# Side-chain chemistry of a minibinder against RpfG

The site on RpfG, a cyclic di-GMP phosphodiesterase response regulator from Bacillota, poses a mixed chemical problem. Its helices display leucine, isoleucine, methionine and phenylalanine beside aspartate and histidine, so a binder must cover a nonpolar surface while accommodating polar neighbors. All structures and binding outcomes here are computed, not measured.

Target sequence: MKKHVEIGYRIAYASGEFAHLADIILYHHEWWNGQGYPQGLKEDEIPLLSRIISILDAFDVMTHQQPYKPAKTINEALHELCLKAGTQFDPTLVPIFIKMMTNKSLSFGNLWCKRD

Starting 75-residue minibinder: QFHPRIRIEGSEDGDNVILALYRGEPTGDEPPFIVRLLRDEERAERVFERYRRKYPDYDVFLFSVKDPENIISNQ

In silico complex, binder last:
Amino acid sequence: MKKHVEIGYRIAYASGEFAHLADIILYHHEWWNGQGYPQGLKEDEIPLLSRIISILDAFDVMTHQQPYKPAKTINEALHELCLKAGTQFDPTLVPIFIKMMTNKSLSFGNLWCKRD
Amino acid sequence: QFHPRIRIEGSEDGDNVILALYRGEPTGDEPPFIVRLLRDEERAERVFERYRRKYPDYDVFLFSVKDPENIISNQ
């Protein structure tokens, strides 16, 4: 996993036309609270696209292919995102993604984030 | 395209508007997610309508970064 991200970064950086995109790919494993990698970037230090991609990648992984365990349902994956909003994921973007996936107007923090 | 399941389109410098596309059952080379950032809400509706026509099998969404609770357009 790290090698594929690093290789993509090096190719994009070398081209110059994709240098900014390469940074976005490099940082999509950063966590909102600064506990991610590779730099430990926190909050708005993380590029907006990287914060978006972090959520999309996590949702896709949870709902499709996970080594040695079954995929989560869409609702289970959304609940996991909600639980990690403010730590792993941008707490403003998670409710937006939930609206996108449920096709409903939701009060942020009521239906999906209140259980705990 | 640097992520197999997420396509980023347009300028990476947008910071005001998120254009997001989702298809739960992707086929062939089409990814489940397409994302584009836009700088300007004034052009956002025109770009939204263009994307709806370009990707008729995707649900298309337009969100304001400055007011993320306010959906500009929803499909």

Each round mutates the running best, initially this starting design, and is compared with it.

## Round 1: glutamate 30 to glycine

The variant carrying glutamate 30 to glycine is predicted to bind about as well as the running best. Neither residue at this loop position contacts the target steadily, so removing the charge appears to cost little. The mutation is not kept.

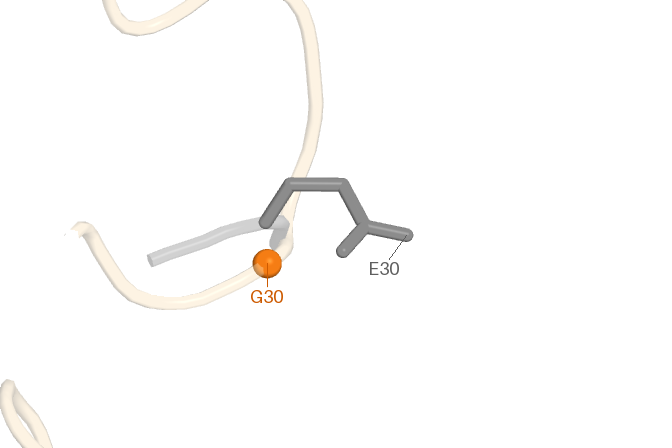
Glutamate 30 to glycine, with no target residue near enough to draw; close-ups show old side chains in gray, new ones in orange and target residues in blue. The close-ups each come from a single predicted structure, whose polar contacts are dashed; the description keeps to bonds found in a majority of the models.

## Round 2: isoleucine 18 to glutamine

The predicted effect of isoleucine 18 to glutamine is much weaker binding. Ile18, on strand 2, rests against target Ile52, whereas the variant has no reliable placement on the target. A polar amide probably substitutes poorly in this hydrocarbon contact, and Ile18 stays.

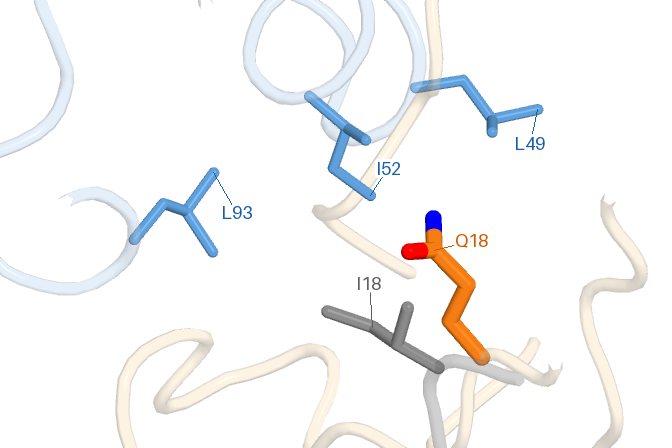
Isoleucine 18 to glutamine, overlaid on the earlier pose, with target Leu49, Ile52 and Leu93.

## Round 3: alanine 20 to tyrosine and leucine 21 to isoleucine

Together, alanine 20 to tyrosine and leucine 21 to isoleucine make the binder stick far less tightly in the prediction. On binder strand 2, Ala20 lies against target Met100 and Leu21 grazes it. The variant yields no dependable binding mode and is discarded. Tyrosine may be too bulky here, but the two effects cannot be separated.

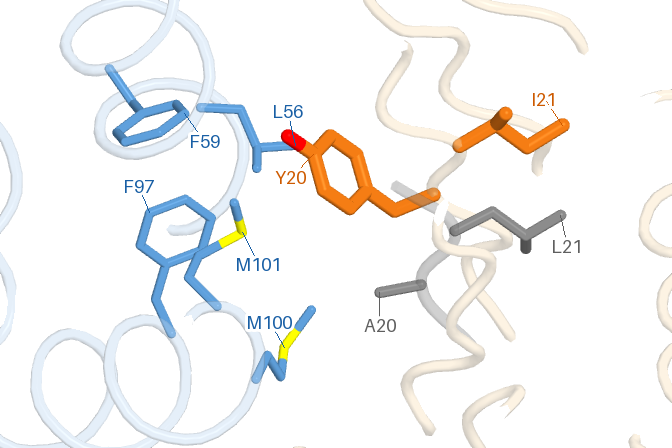
Alanine 20 to tyrosine and leucine 21 to isoleucine, with target Leu56, Phe59, Phe97, Met100 and Met101.

## Round 4: isoleucine 8 to glutamate

For isoleucine 8 to glutamate, the model expects binding to fall sharply. Ile8, on strand 1, nestles against target Leu21 and Ile53, and the variant cannot be positioned with confidence. Stripping water from a carboxylate between such nonpolar residues is likely costly. Ile8 is retained.

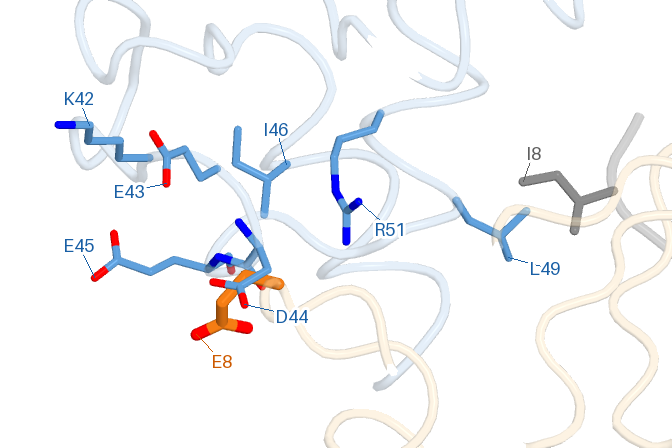
Isoleucine 8 to glutamate, overlaid on the earlier pose, with target residues including Lys42, Ile46, Leu49 and Arg51.

## Round 5: proline 68 to glutamate

Comparing proline 68 to glutamate with the running best, the predicted advantage goes to the running best, which stands. The ring of loop residue Pro68 sits on target Ile96, while glutamate only brushes target Thr92. The binder shifts, and its Ile6 leaves target Ile53. Proline plausibly supplies both nonpolar surface and loop rigidity.

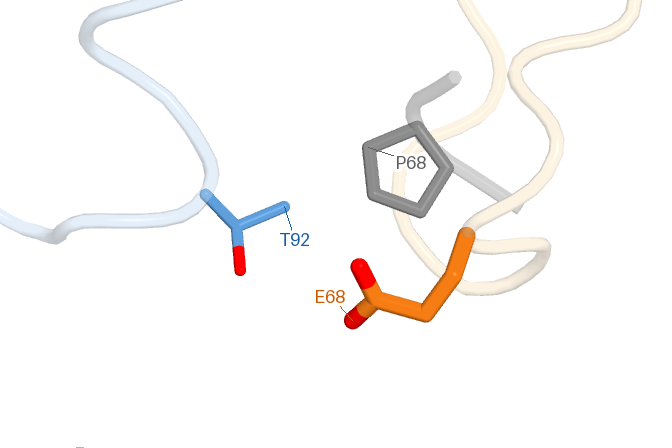
Proline 68 to glutamate near target Thr92, with the old binder overlaid on the new pose.

## Round 6: isoleucine 6 to leucine and leucine 37 to lysine

With isoleucine 6 to leucine and leucine 37 to lysine in place, the binder is predicted to underperform the running best. On strand 1, Ile6 spans target Ile53, Leu56 and Asp57, but leucine reaches only Ile53. On strand 3, Leu37 covers target Leu48 and Leu49, but lysine keeps only Leu49. The binder repositions, gaining and losing contacts elsewhere. Either the altered shape or the added charge could be responsible, and neither mutation is kept.

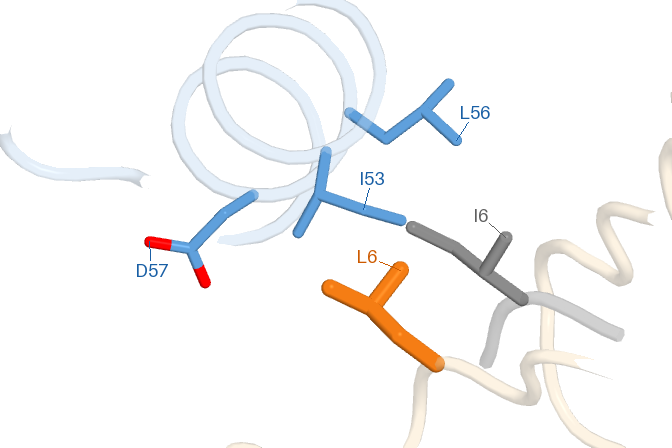
Isoleucine 6 to leucine, with target Ile53, Leu56 and Asp57.

## Round 7: valine 17 to isoleucine and proline 32 to threonine

The variant combining valine 17 to isoleucine and proline 32 to threonine is modelled as an improved binder and becomes the running best. Position 17, on strand 2, has no steady target contact before or after, and loop position 32 gives up a marginal one with target Asp60. As the pose moves, binder Phe2 leaves target Leu21 and binder Ile6 leaves target Ile53. These contacts do not explain the gain, and neither mutation can be credited alone.

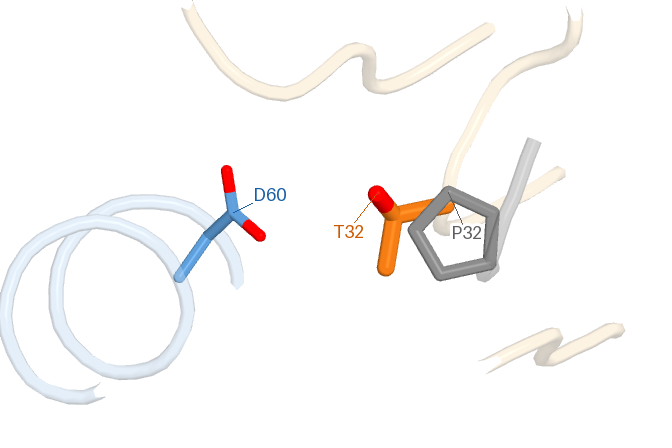
Proline 32 to threonine, with target Asp60.

## Round 8: isoleucine 8 to threonine and aspartate 15 to methionine

The expected effect of isoleucine 8 to threonine with aspartate 15 to methionine is far weaker binding. Ile8 contacts target Leu21 and Ile53, while loop residue Asp15 only skims target Leu48. No credible pose emerges, and the pair is dropped. As in round 4, position 8 may need a large nonpolar side chain, although Met15 could contribute.

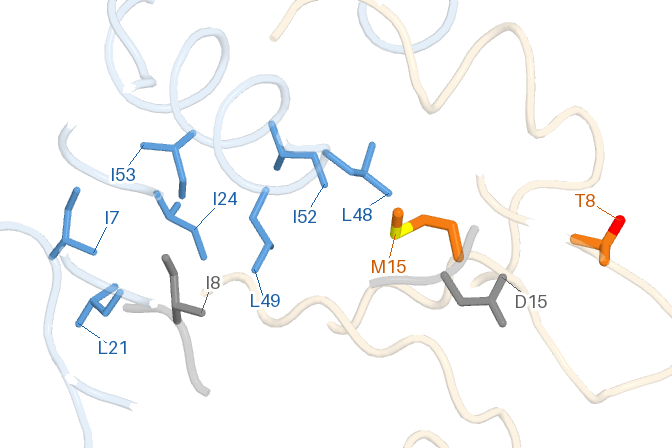
Isoleucine 8 to threonine and aspartate 15 to methionine, overlaid on the earlier pose, with target residues including Leu21, Leu48 and Ile53.

## Round 9: glutamate 69 to phenylalanine

Glutamate 69 to phenylalanine makes the binder stick more tightly in the prediction, and it joins the running best. Loop residue Glu69 forms a backbone hydrogen bond to target Lys99, whereas Phe69 lies against target Pro95 and Ile96. The ring probably helps by burying nonpolar surface. The pose also changes: binder Ile8 reaches target Leu49, and binder Ile17 engages target Leu48 and Ile52. Binder Ile18 and Tyr22 release target Ile52 and Met101, respectively.

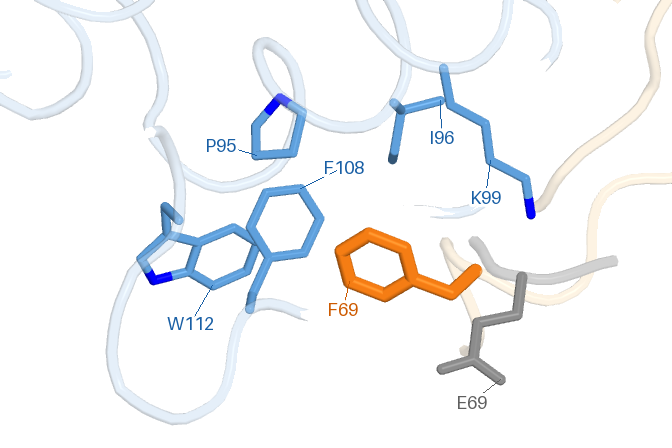
Glutamate 69 to phenylalanine, with target Pro95, Ile96, Lys99, Phe108 and Trp112.

## Round 10: tyrosine 22 to arginine

For tyrosine 22 to arginine, the model expects binding to hold. This strand 2 position now lacks steady target contact with either residue, which may explain its tolerance of charge. Binder Phe2 and Ile8 lose contact with target Ile53 and Leu49, respectively, without evident penalty. Tyr22 remains.

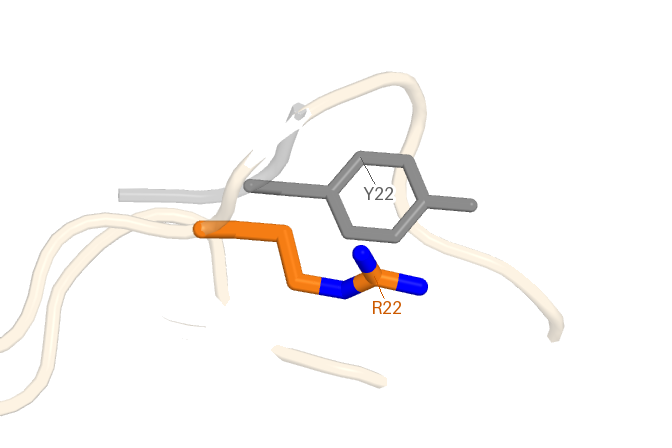
Tyrosine 22 to arginine, with no target residue close enough to show.

## Round 11: arginine 5 to lysine and leucine 37 to isoleucine

Between arginine 5 to lysine plus leucine 37 to isoleucine and the running best, the prediction strongly favors the running best, which stands. Loop residue Arg5 forms a salt bridge with target Asp60 and a hydrogen bond to target His64, while lysine scarcely reaches Asp60. Ile37 preserves the contacts with target Leu48 and Leu49, though the pose shifts. The loss of arginine's branched hydrogen-bonding group is the likelier cause, but it is not tested alone.

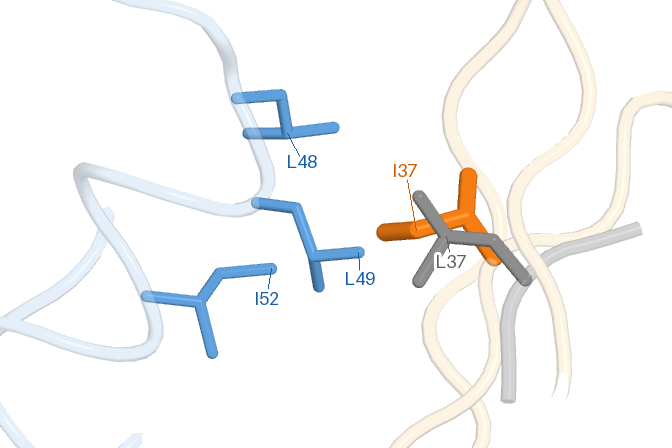
Leucine 37 to isoleucine, with target Leu48, Leu49 and Ile52.

## Round 12: isoleucine 17 to threonine

With isoleucine 17 to threonine in place, the binder is expected to underperform the running best. Ile17 now covers target Leu48 and Ile52, and threonine holds neither. The binder shifts, its Ile18 returning to target Ile52 and its Leu19 leaving target Leu56. Threonine is probably too small and polar for this patch, so Ile17 stays.

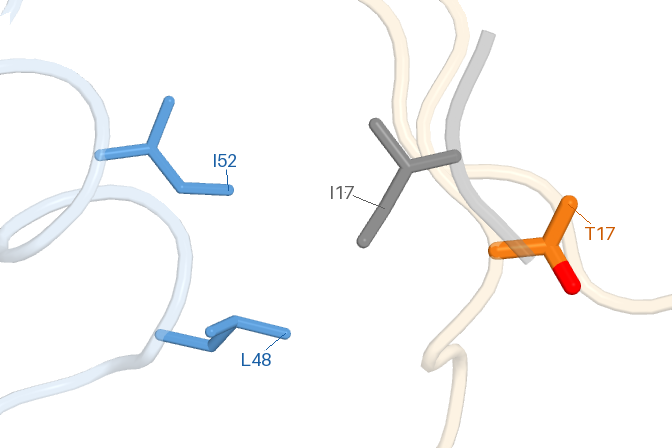
Isoleucine 17 to threonine, with target Leu48 and Ile52.

## Round 13: glutamate 30 to glycine

On the updated design, glutamate 30 to glycine gives a binder predicted to be equivalent to the running best. The loop position still makes no lasting target contact, and the separation of binder Ser11 from target Glu17 appears inconsequential. Glu30 is retained.

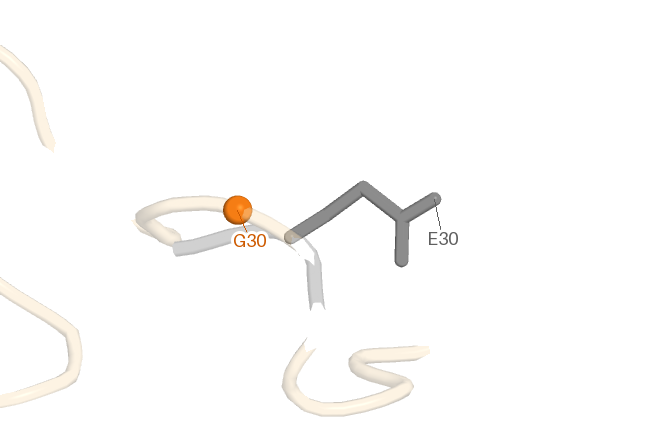
Glutamate 30 to glycine, with no target residue within drawing range.

## Round 14: phenylalanine 2 to asparagine and arginine 5 to aspartate

The computed effect of phenylalanine 2 to asparagine with arginine 5 to aspartate is weaker binding. Loop residue Phe2 covers target Ile25, His28 and Ile53, none of which asparagine retains. Asp5 abandons target Asp60 and His64, plausibly repelled by the former, and only grazes target Arg10 and Ala12. In the shifted pose, binder Ile6 forms backbone hydrogen bonds with those two residues, apparently without compensating. Either mutation may be responsible, and both are discarded.

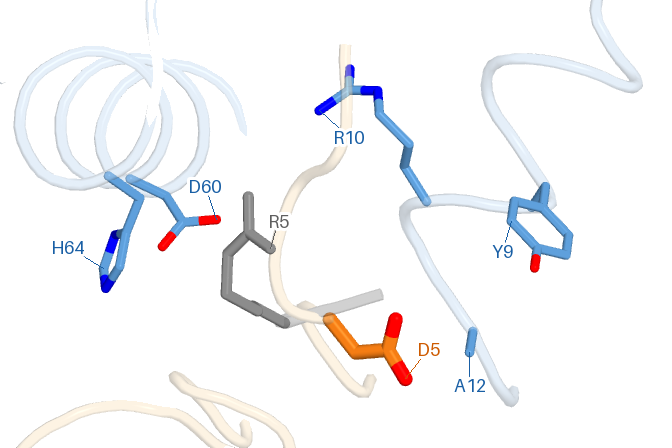
Arginine 5 to aspartate, with target Tyr9, Arg10, Ala12, Asp60 and His64.

## Round 15: isoleucine 6 to tyrosine

Isoleucine 6 to tyrosine makes the binder stick much less tightly in the model, so Ile6 stays. Tyrosine keeps the contacts with target Leu56 and Asp57, adds target Ile53 and hydrogen-bonds to Asp57. However, the pose moves, binder Phe2 leaves target Ile53, and binder His3 loses its hydrogen bond to target Asp60. The change in side-chain shape may disturb its neighbors enough to outweigh the local gains.

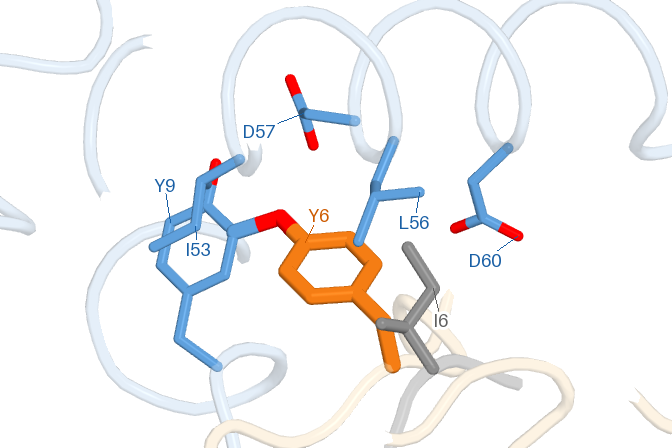
Isoleucine 6 to tyrosine, with target Tyr9, Ile53, Leu56, Asp57 and Asp60.

## Round 16: glutamate 12 to isoleucine and phenylalanine 33 to tyrosine

For glutamate 12 to isoleucine with phenylalanine 33 to tyrosine, the model expects binding to remain about level. Loop position 12, without steady contact in the running best, gains target His20, Ile24 and Leu49. On strand 3, Tyr33 keeps target Leu56 and Phe59 but trades target Phe97 for a hydrogen bond to target Asp60. Binder His3 and Arg5 lose their hydrogen bonds to target Asp60 and His64, respectively, so gains and losses may cancel. The pair is not adopted.

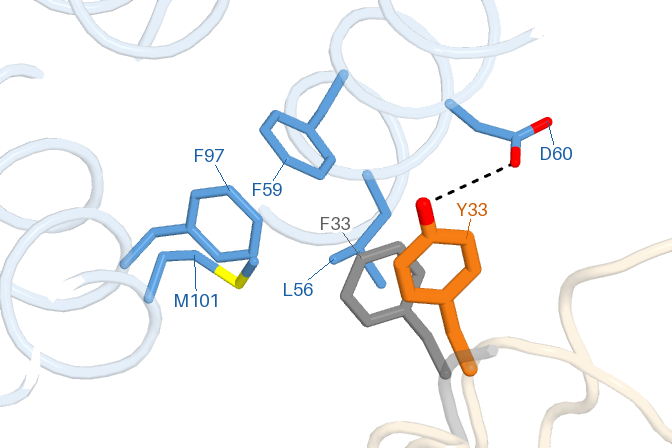
Phenylalanine 33 to tyrosine, with target Leu56, Phe59, Asp60, Phe97 and Met101.

## Final design

The overall best is the round 9 design, carrying valine 17 to isoleucine, proline 32 to threonine and glutamate 69 to phenylalanine. It is predicted to bind far better than the start, with a confidently modelled interface.

Final sequence: QFHPRIRIEGSEDGDNIILALYRGEPTGDEPTFIVRLLRDEERAERVFERYRRKYPDYDVFLFSVKDPFNIISNQ

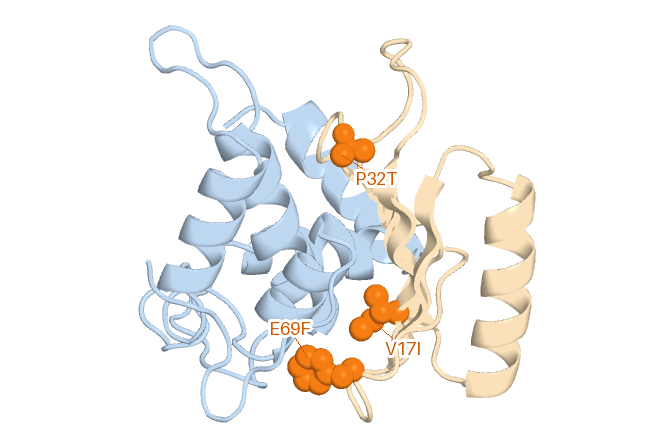
The final complex, with the target in pale blue, the binder in pale orange and side chains that differ from the start as orange spheres.

## What this target wants from a binder

The predictions favor broad nonpolar coverage of the target's helices. Binder Ile8, Ile17, Val35 and Leu37 together cover target Leu21, Leu48, Leu49, Ile52 and Ile53, while binder Ile6 and Phe33 meet target Leu56. Binder Pro68 and Phe69 place rings against target Ile96, and binder Phe61 and Phe63 cover target Met100, though these last two are never varied.

At the polar edge, the predictions favor keeping binder Arg5 against target Asp60 and His64, with binder Phe2 and His3 alongside. That evidence rests on paired mutations and modelled contacts. Binder positions 22 and 30 appear permissive.

The predictions disfavor polar or charged replacements at binder positions 8, 17, 18 and 68, and tyrosine at position 6. Enlarging Ala20 and charging position 37 are also suspect, though neither is tested alone. Added contacts need not raise predicted affinity when they come at the expense of neighboring ones.